Mutations in a minibinder designed against Hda

The target was the DnaA regulatory inactivator Hda from Burkholderiales: MRQLLLDLGHEAVPDLGAFLPGANAEALSWLRAWPAHDGPLSPLYLWGPSGVGKTHLLRAMIERALALGFGVVWLNAQTCQMWDGAQPESPTLALIDDCERLDAEAQHLAFKLFIESAAAASAEAPPLFIFAAAQVPSVDLPVRDDLRTRLGWGLSFALQPLDEAGLRHALQQEAERRGMALSEDVLAHLLTRHQRDLGSLMGMLDRLDRYALSAHRVVTVPLIKEMLAAEPA

The starting binder had this sequence: SMEEKRERLMKELKEAIKELEEFAEKEKDKYIRADAKMMAGILKHLLSKIEKGQFTPFLAEQVERNLRLKRDFLKEYRQ

All structures described here were modeled, and the effects on binding were estimated from those models without any experimental test.

The first variant carried Phe58Thr in the binder's third helix, where the phenylalanine had rested against Glu26 and Phe157 of the target. The mutation was predicted to diminish binding, and the starting design remained the parent. Threonine still reached Glu26 but not Phe157, and the binder's His45 also stopped packing against the target's Gly39. Losing the contact between two aromatic rings may have been the main cost in this setting.

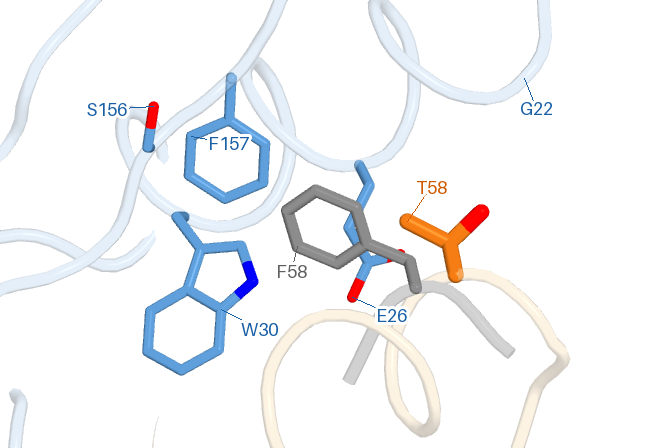
Phe58Thr, with the old side chain in gray, the new one in orange, and target residues including Glu26, Trp30 and Phe157 in blue. Here and below, any dashes link polar atoms that lie close in one sampled model; the text counts only contacts that most of the models share.

One turn along the same helix, Gln62Asn shortened a side chain that lay against the target's Leu155 and hydrogen-bonded to the backbone of Ser156, both in a strand. A large boost in binding was predicted, and this variant became the parent. Asparagine made the same two interactions, while elsewhere the binder's Thr56 gained contact with the target's Glu26, and its Leu69 with Gly152. An amide one methylene shorter probably let the helix settle closer to the target without giving up the hydrogen bond.

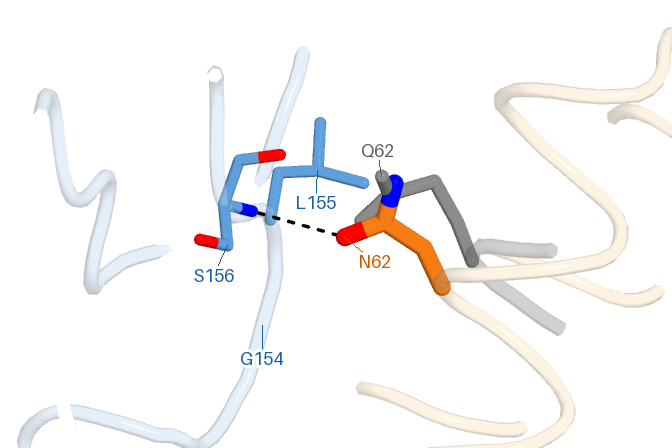
Gln62Asn beside the target's Gly154, Leu155 and Ser156.

Met39Trp, in the second helix, replaced a methionine that leaned on the target's Trp153. It was predicted to diminish binding sharply and was not kept. The new tryptophan touched Trp153 too, so the contacts did not explain the loss, though a large, rigid ring may have been harder to accommodate than a flexible chain.

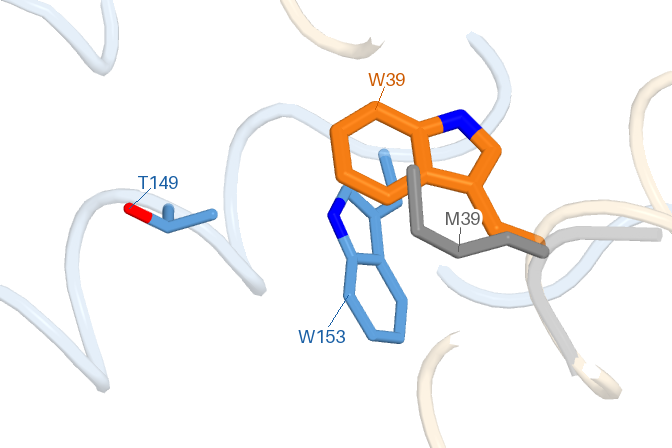
Met39Trp with Thr149 and Trp153 of the target.

Next came Asn62Thr, which removed the amide that sat on the target's Leu155 and bonded to the Ser156 backbone. Predicted binding fell steeply, so asparagine stayed. Threonine only grazed Gly154 and Leu155 and made no such bond. Other interactions went with it: binder Ile42 left target Leu41, and the hydrogen bonds from binder His45 to the Gly39 backbone and from binder Thr56 to Glu26 disappeared. The short, branched side chain apparently could not reach the strand, loosening the fit well beyond its own position.

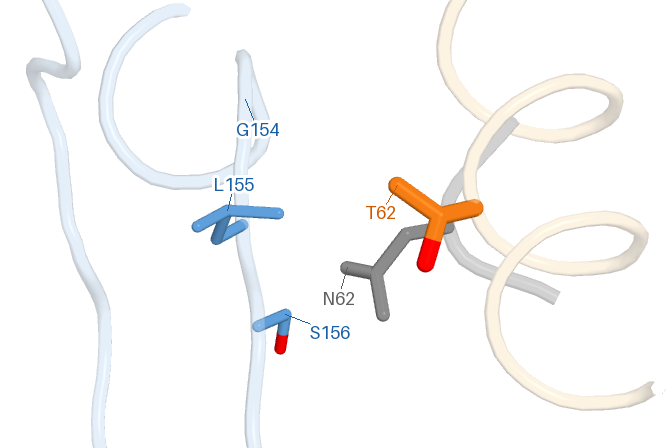
Asn62Thr facing target residues Gly154, Leu155 and Ser156.

Lys49Met took the charge off a second-helix residue that lay against the target's Trp30. The prediction was for essentially unchanged binding, and the parent kept its lysine. Methionine made only glancing contact with the target's Leu155, and Trp30 also lost its contacts with the binder's Phe58 and Leu59. That particular packing around Trp30 therefore seemed to contribute little.

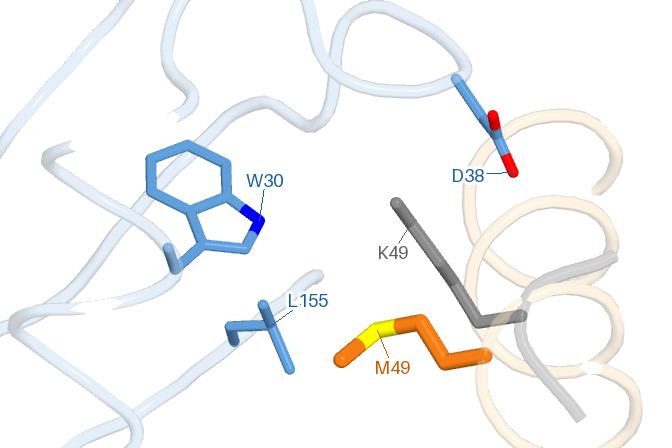
Lys49Met and the target's Trp30, Asp38 and Leu155.

With Met39Gln, the methionine on the target's Trp153 was exchanged for a polar side chain of similar length. This left predicted binding about where it was, and methionine was retained. Glutamine lay against Trp153 in its turn. Taken with the tryptophan variant, this suggested that a slim, flexible shape mattered more here than strict hydrophobicity.

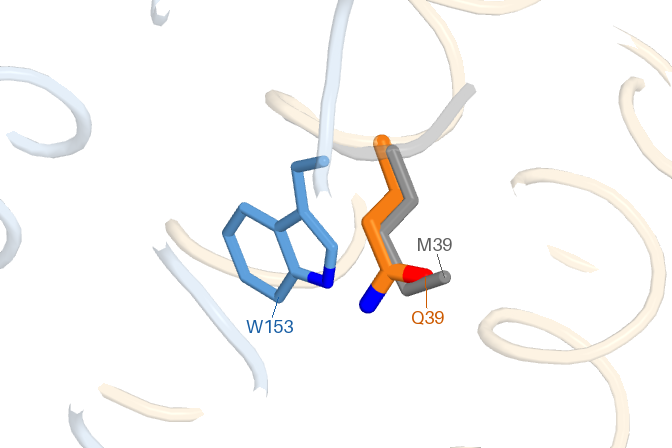
Met39Gln next to Trp153 of the target.

Asn62Met put a longer, nonpolar chain in place of the asparagine that engaged the target's Leu155 and Ser156. The mutation was predicted to diminish binding greatly and was dropped. The binder could no longer be placed reliably on the target, so there were no new contacts to interpret. A methionine side chain cannot reproduce the amide's hydrogen bond to the backbone, which was a plausible cause.

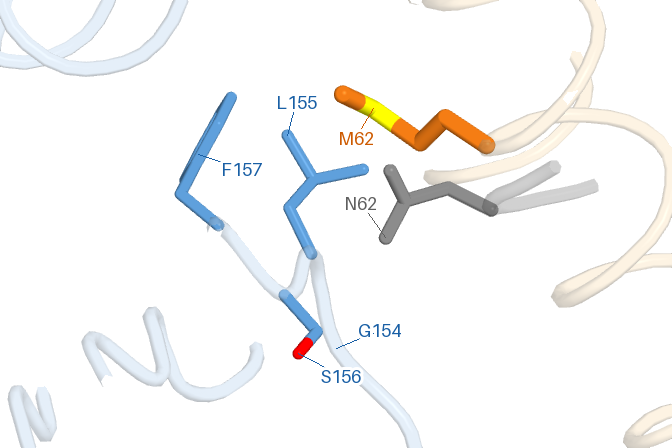
Asn62Met with the target segment from Gly154 to Phe157.

In the second helix, His45Ile changed a residue that touched the target's Trp30, Pro40 and Leu41 and hydrogen-bonded to the backbone of Gly39. It was predicted to boost binding and was carried forward alongside Gln62Asn. Isoleucine nestled against Gly39 and Leu41, giving up the hydrogen bond and the other two contacts, and the binder's Leu59 also parted from Trp30. A branched hydrocarbon may have suited the surface around Leu41 better than an imidazole, which is costly to take out of water.

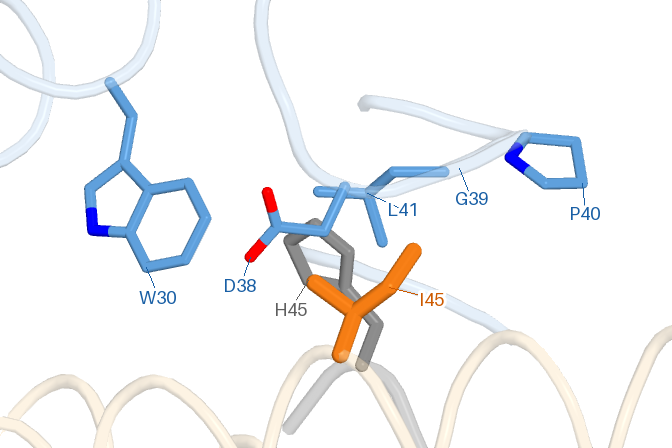
His45Ile near the target's Trp30 and its loop from Asp38 to Leu41.

On this new parent, Asn62Phe introduced an aromatic ring where the asparagine met the target's Leu155 and the backbone of Ser156. Binding was predicted to be severely diminished, and the mutation was discarded. As with methionine, modeling gave no trustworthy arrangement of the complex. The ring lacked the hydrogen-bonding group and was probably also too bulky for the space between helix and strand.

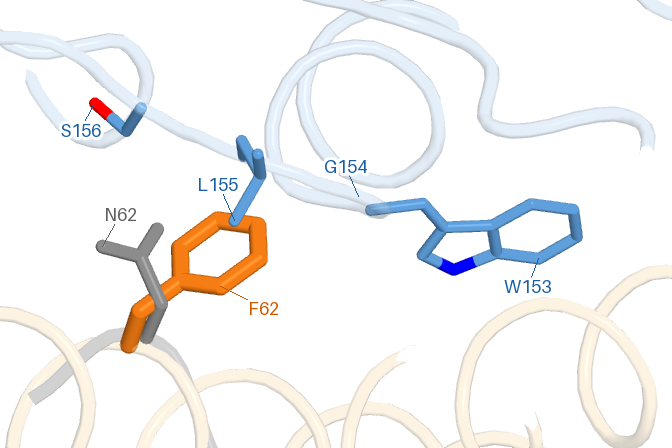
Asn62Phe, laid onto the parent's pose, with target residues Trp153 to Ser156.

Leu46Tyr enlarged a second-helix residue that had only brushed the target's Leu155. The result was a large predicted loss of binding, so leucine remained. Tyrosine formed a hydrogen bond to the backbone of the target's Gly154, but binder Ile45 lost Leu41, and binder Phe58 picked up the target's Ala23 and Ala27. These changes suggested that the binder had shifted to make room for the ring, at a price the new bond did not repay.

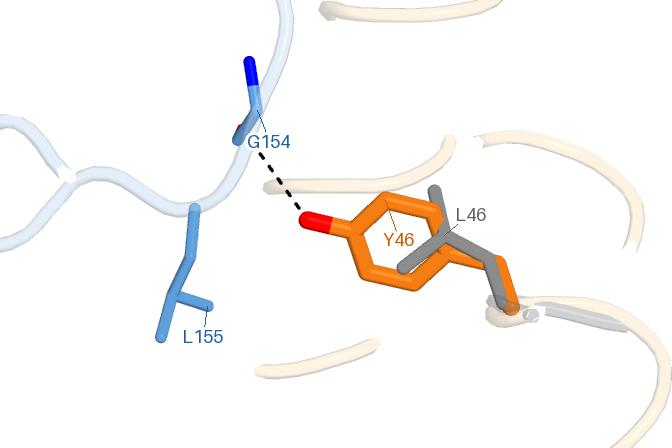
Leu46Tyr alongside Gly154 and Leu155 of the target.

Phe58Tyr added a hydroxyl to a ring that, in this parent, contacted the target's Glu26, Trp30, Leu155 and Phe157. It was predicted neither to boost nor to diminish binding appreciably, and was not adopted. Tyrosine lay instead against Gly22, Ala23 and Glu26 and hydrogen-bonded to the Ala23 backbone, while binder Ile45 gained contact with Trp30. One set of interactions seemed to have been traded for another of similar worth.

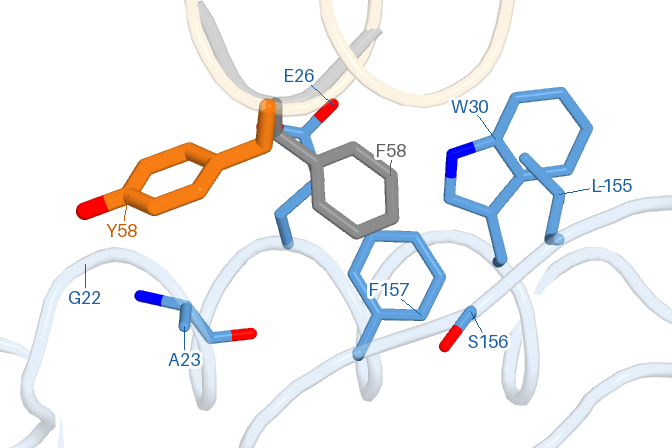
Phe58Tyr among target residues including Gly22, Ala23, Glu26, Trp30 and Phe157.

Phe58Thr was then tried again, now in the presence of Asn62 and Ile45, removing the ring from the target's Glu26, Trp30, Leu155 and Phe157. This time it was predicted to boost binding, and the variant became the parent. Threonine touched both Glu26 and Phe157, and in the second helix Ile45 gained the target's Trp30 while Leu46 settled onto Leu155. With the binder seated differently by the earlier mutations, a smaller residue may have let these neighbors close in. Which of the two mutations reversed the effect could not be told, since the threonine was never tried with just one of them.

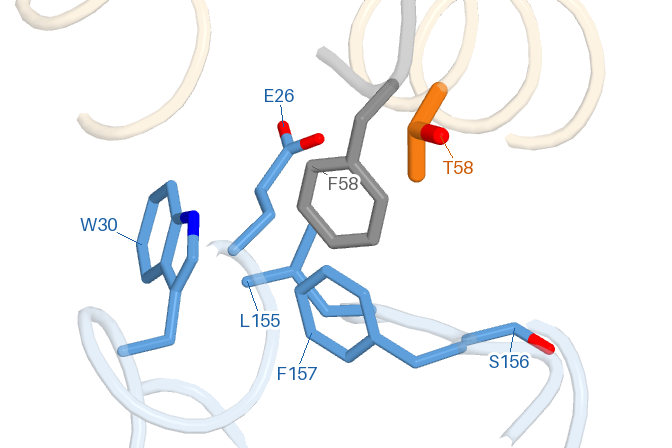
Phe58Thr with the target's Glu26, Trp30 and strand residues Leu155 to Phe157.

Ala34Asn placed an amide on the second helix where alanine had touched the target's Ala118. Predicted binding hardly moved, and alanine was kept. Asparagine maintained that contact and both touched and hydrogen-bonded to the target's Ser122, which gained a further bond from the binder's Lys37. Meanwhile, binder Met38 lost the target's Pro40. The added polar bonds probably did little more than replace bonds to water, or were offset by the lost packing.

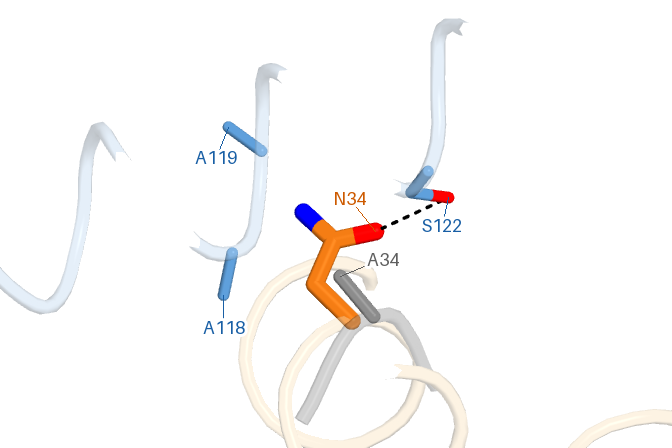
Ala34Asn opposite the target's Ala118, Ala119 and Ser122.

At the adjacent position, Asp35Gln neutralized a residue that formed a salt bridge with the target's Arg150 and rested on Trp153. This was predicted to diminish binding, and the aspartate stayed. Glutamine still lay on Trp153 and hydrogen-bonded to Arg150, so the likely loss was the attraction between opposite charges.

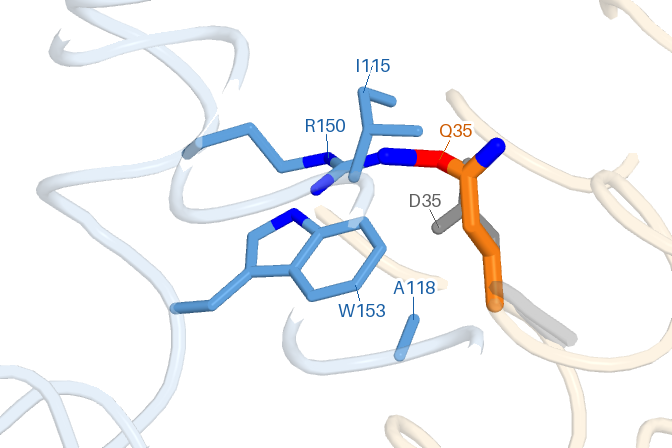
Asp35Gln with Arg150, Trp153, Ile115 and Ala118 of the target.

Lys49Met was revisited on the current parent, in which the lysine still lay against the target's Trp30. Once more the predicted effect was neutral, and the parent stood. Methionine now made firmer contact with the target's Leu155 in place of Trp30, while binder Met38 lost Pro40. In both backgrounds, then, the positive charge appeared dispensable.

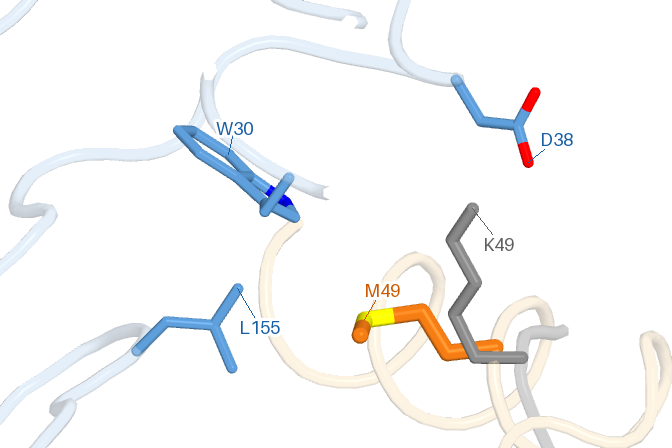
Lys49Met shown with target residues Trp30, Asp38 and Leu155.

In the third helix, Arg65Thr shortened a side chain that touched the target's Gly152 and hydrogen-bonded to the backbone of both Gly152 and Gly154. Diminished binding was predicted, and arginine was retained. Threonine had no consistent contact with the target. It presumably fell short of the loop, whose backbone carbonyls were natural partners for a long side chain ending in hydrogen-bond donors.

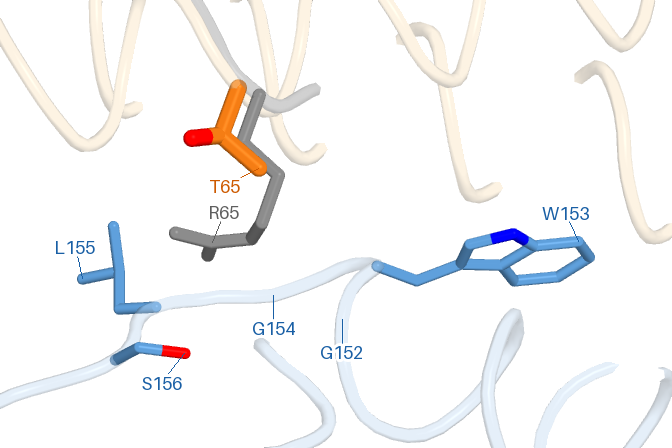
Arg65Thr across from the target segment Gly152 to Ser156.

Asn66His altered the next residue, whose amide also hydrogen-bonded to the backbone of the target's Gly154. The variant was predicted to bind far more weakly and was set aside. No dependable model of the bound state emerged. Histidine can form hydrogen bonds, but its larger ring may have been unable to match the amide's geometry so close to the target's main chain.

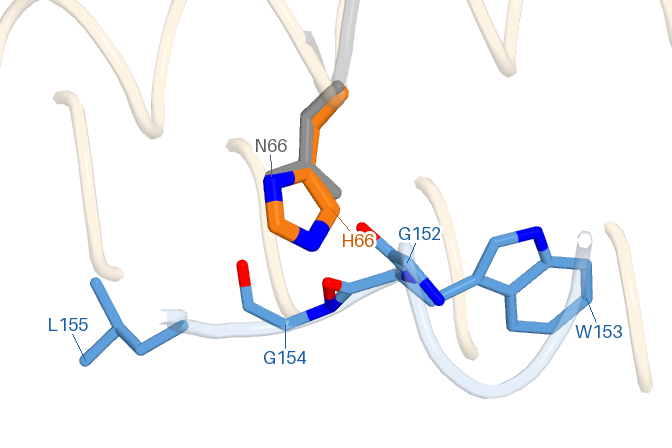
Asn66His, laid onto the parent's pose, with target residues Gly152 to Leu155.

The best design overall was Gln62Asn/His45Ile/Phe58Thr, which had a confidently modeled interface and was predicted to bind far better than the start. Its sequence was: SMEEKRERLMKELKEAIKELEEFAEKEKDKYIRADAKMMAGILKILLSKIEKGQFTPTLAENVERNLRLKRDFLKEYRQ

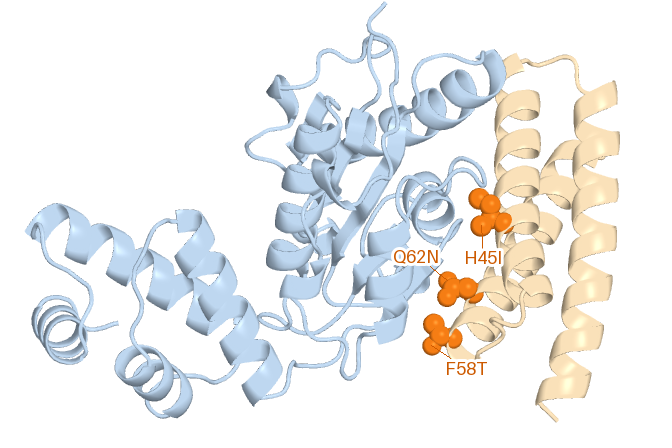
The whole final complex, with the target in pale blue, the binder in pale orange, and the side chains of Ile45, Thr58 and Asn62 as orange spheres.

Above all, the predictions favored a binder whose third helix offered polar side chains of suitable length to the target's backbone from Gly152 to Ser156. Position 62 was best served by asparagine, with glutamine, threonine, methionine and phenylalanine all far behind. Asn66 and Arg65 completed this set of hydrogen bonds, and neither a histidine at 66 nor a short threonine at 65 could stand in for them.

On the second helix, the models favored a negative charge at 35 opposite the target's Arg150 and a flexible methionine or glutamine at 39 against Trp153. The binder's Met38, Ile42 and Leu69 also surrounded that tryptophan, and its Tyr31 covered the target's Ile115, although these positions were never varied. Isoleucine at 45 and leucine at 46 suited the nonpolar surface formed by the target's Trp30, Leu41 and Leu155. A small threonine at 58 was preferred with Asn62 and Ile45 in place, but not in the starting design. Positions 34 and 49 tolerated the substitutions tried without benefiting from them. The predictions argued against bulky aromatic rings at 39, 46 and 62, and against assuming that an extra hydrogen bond would help, since those added at 34, 46 and 58 brought no predicted gain in binding.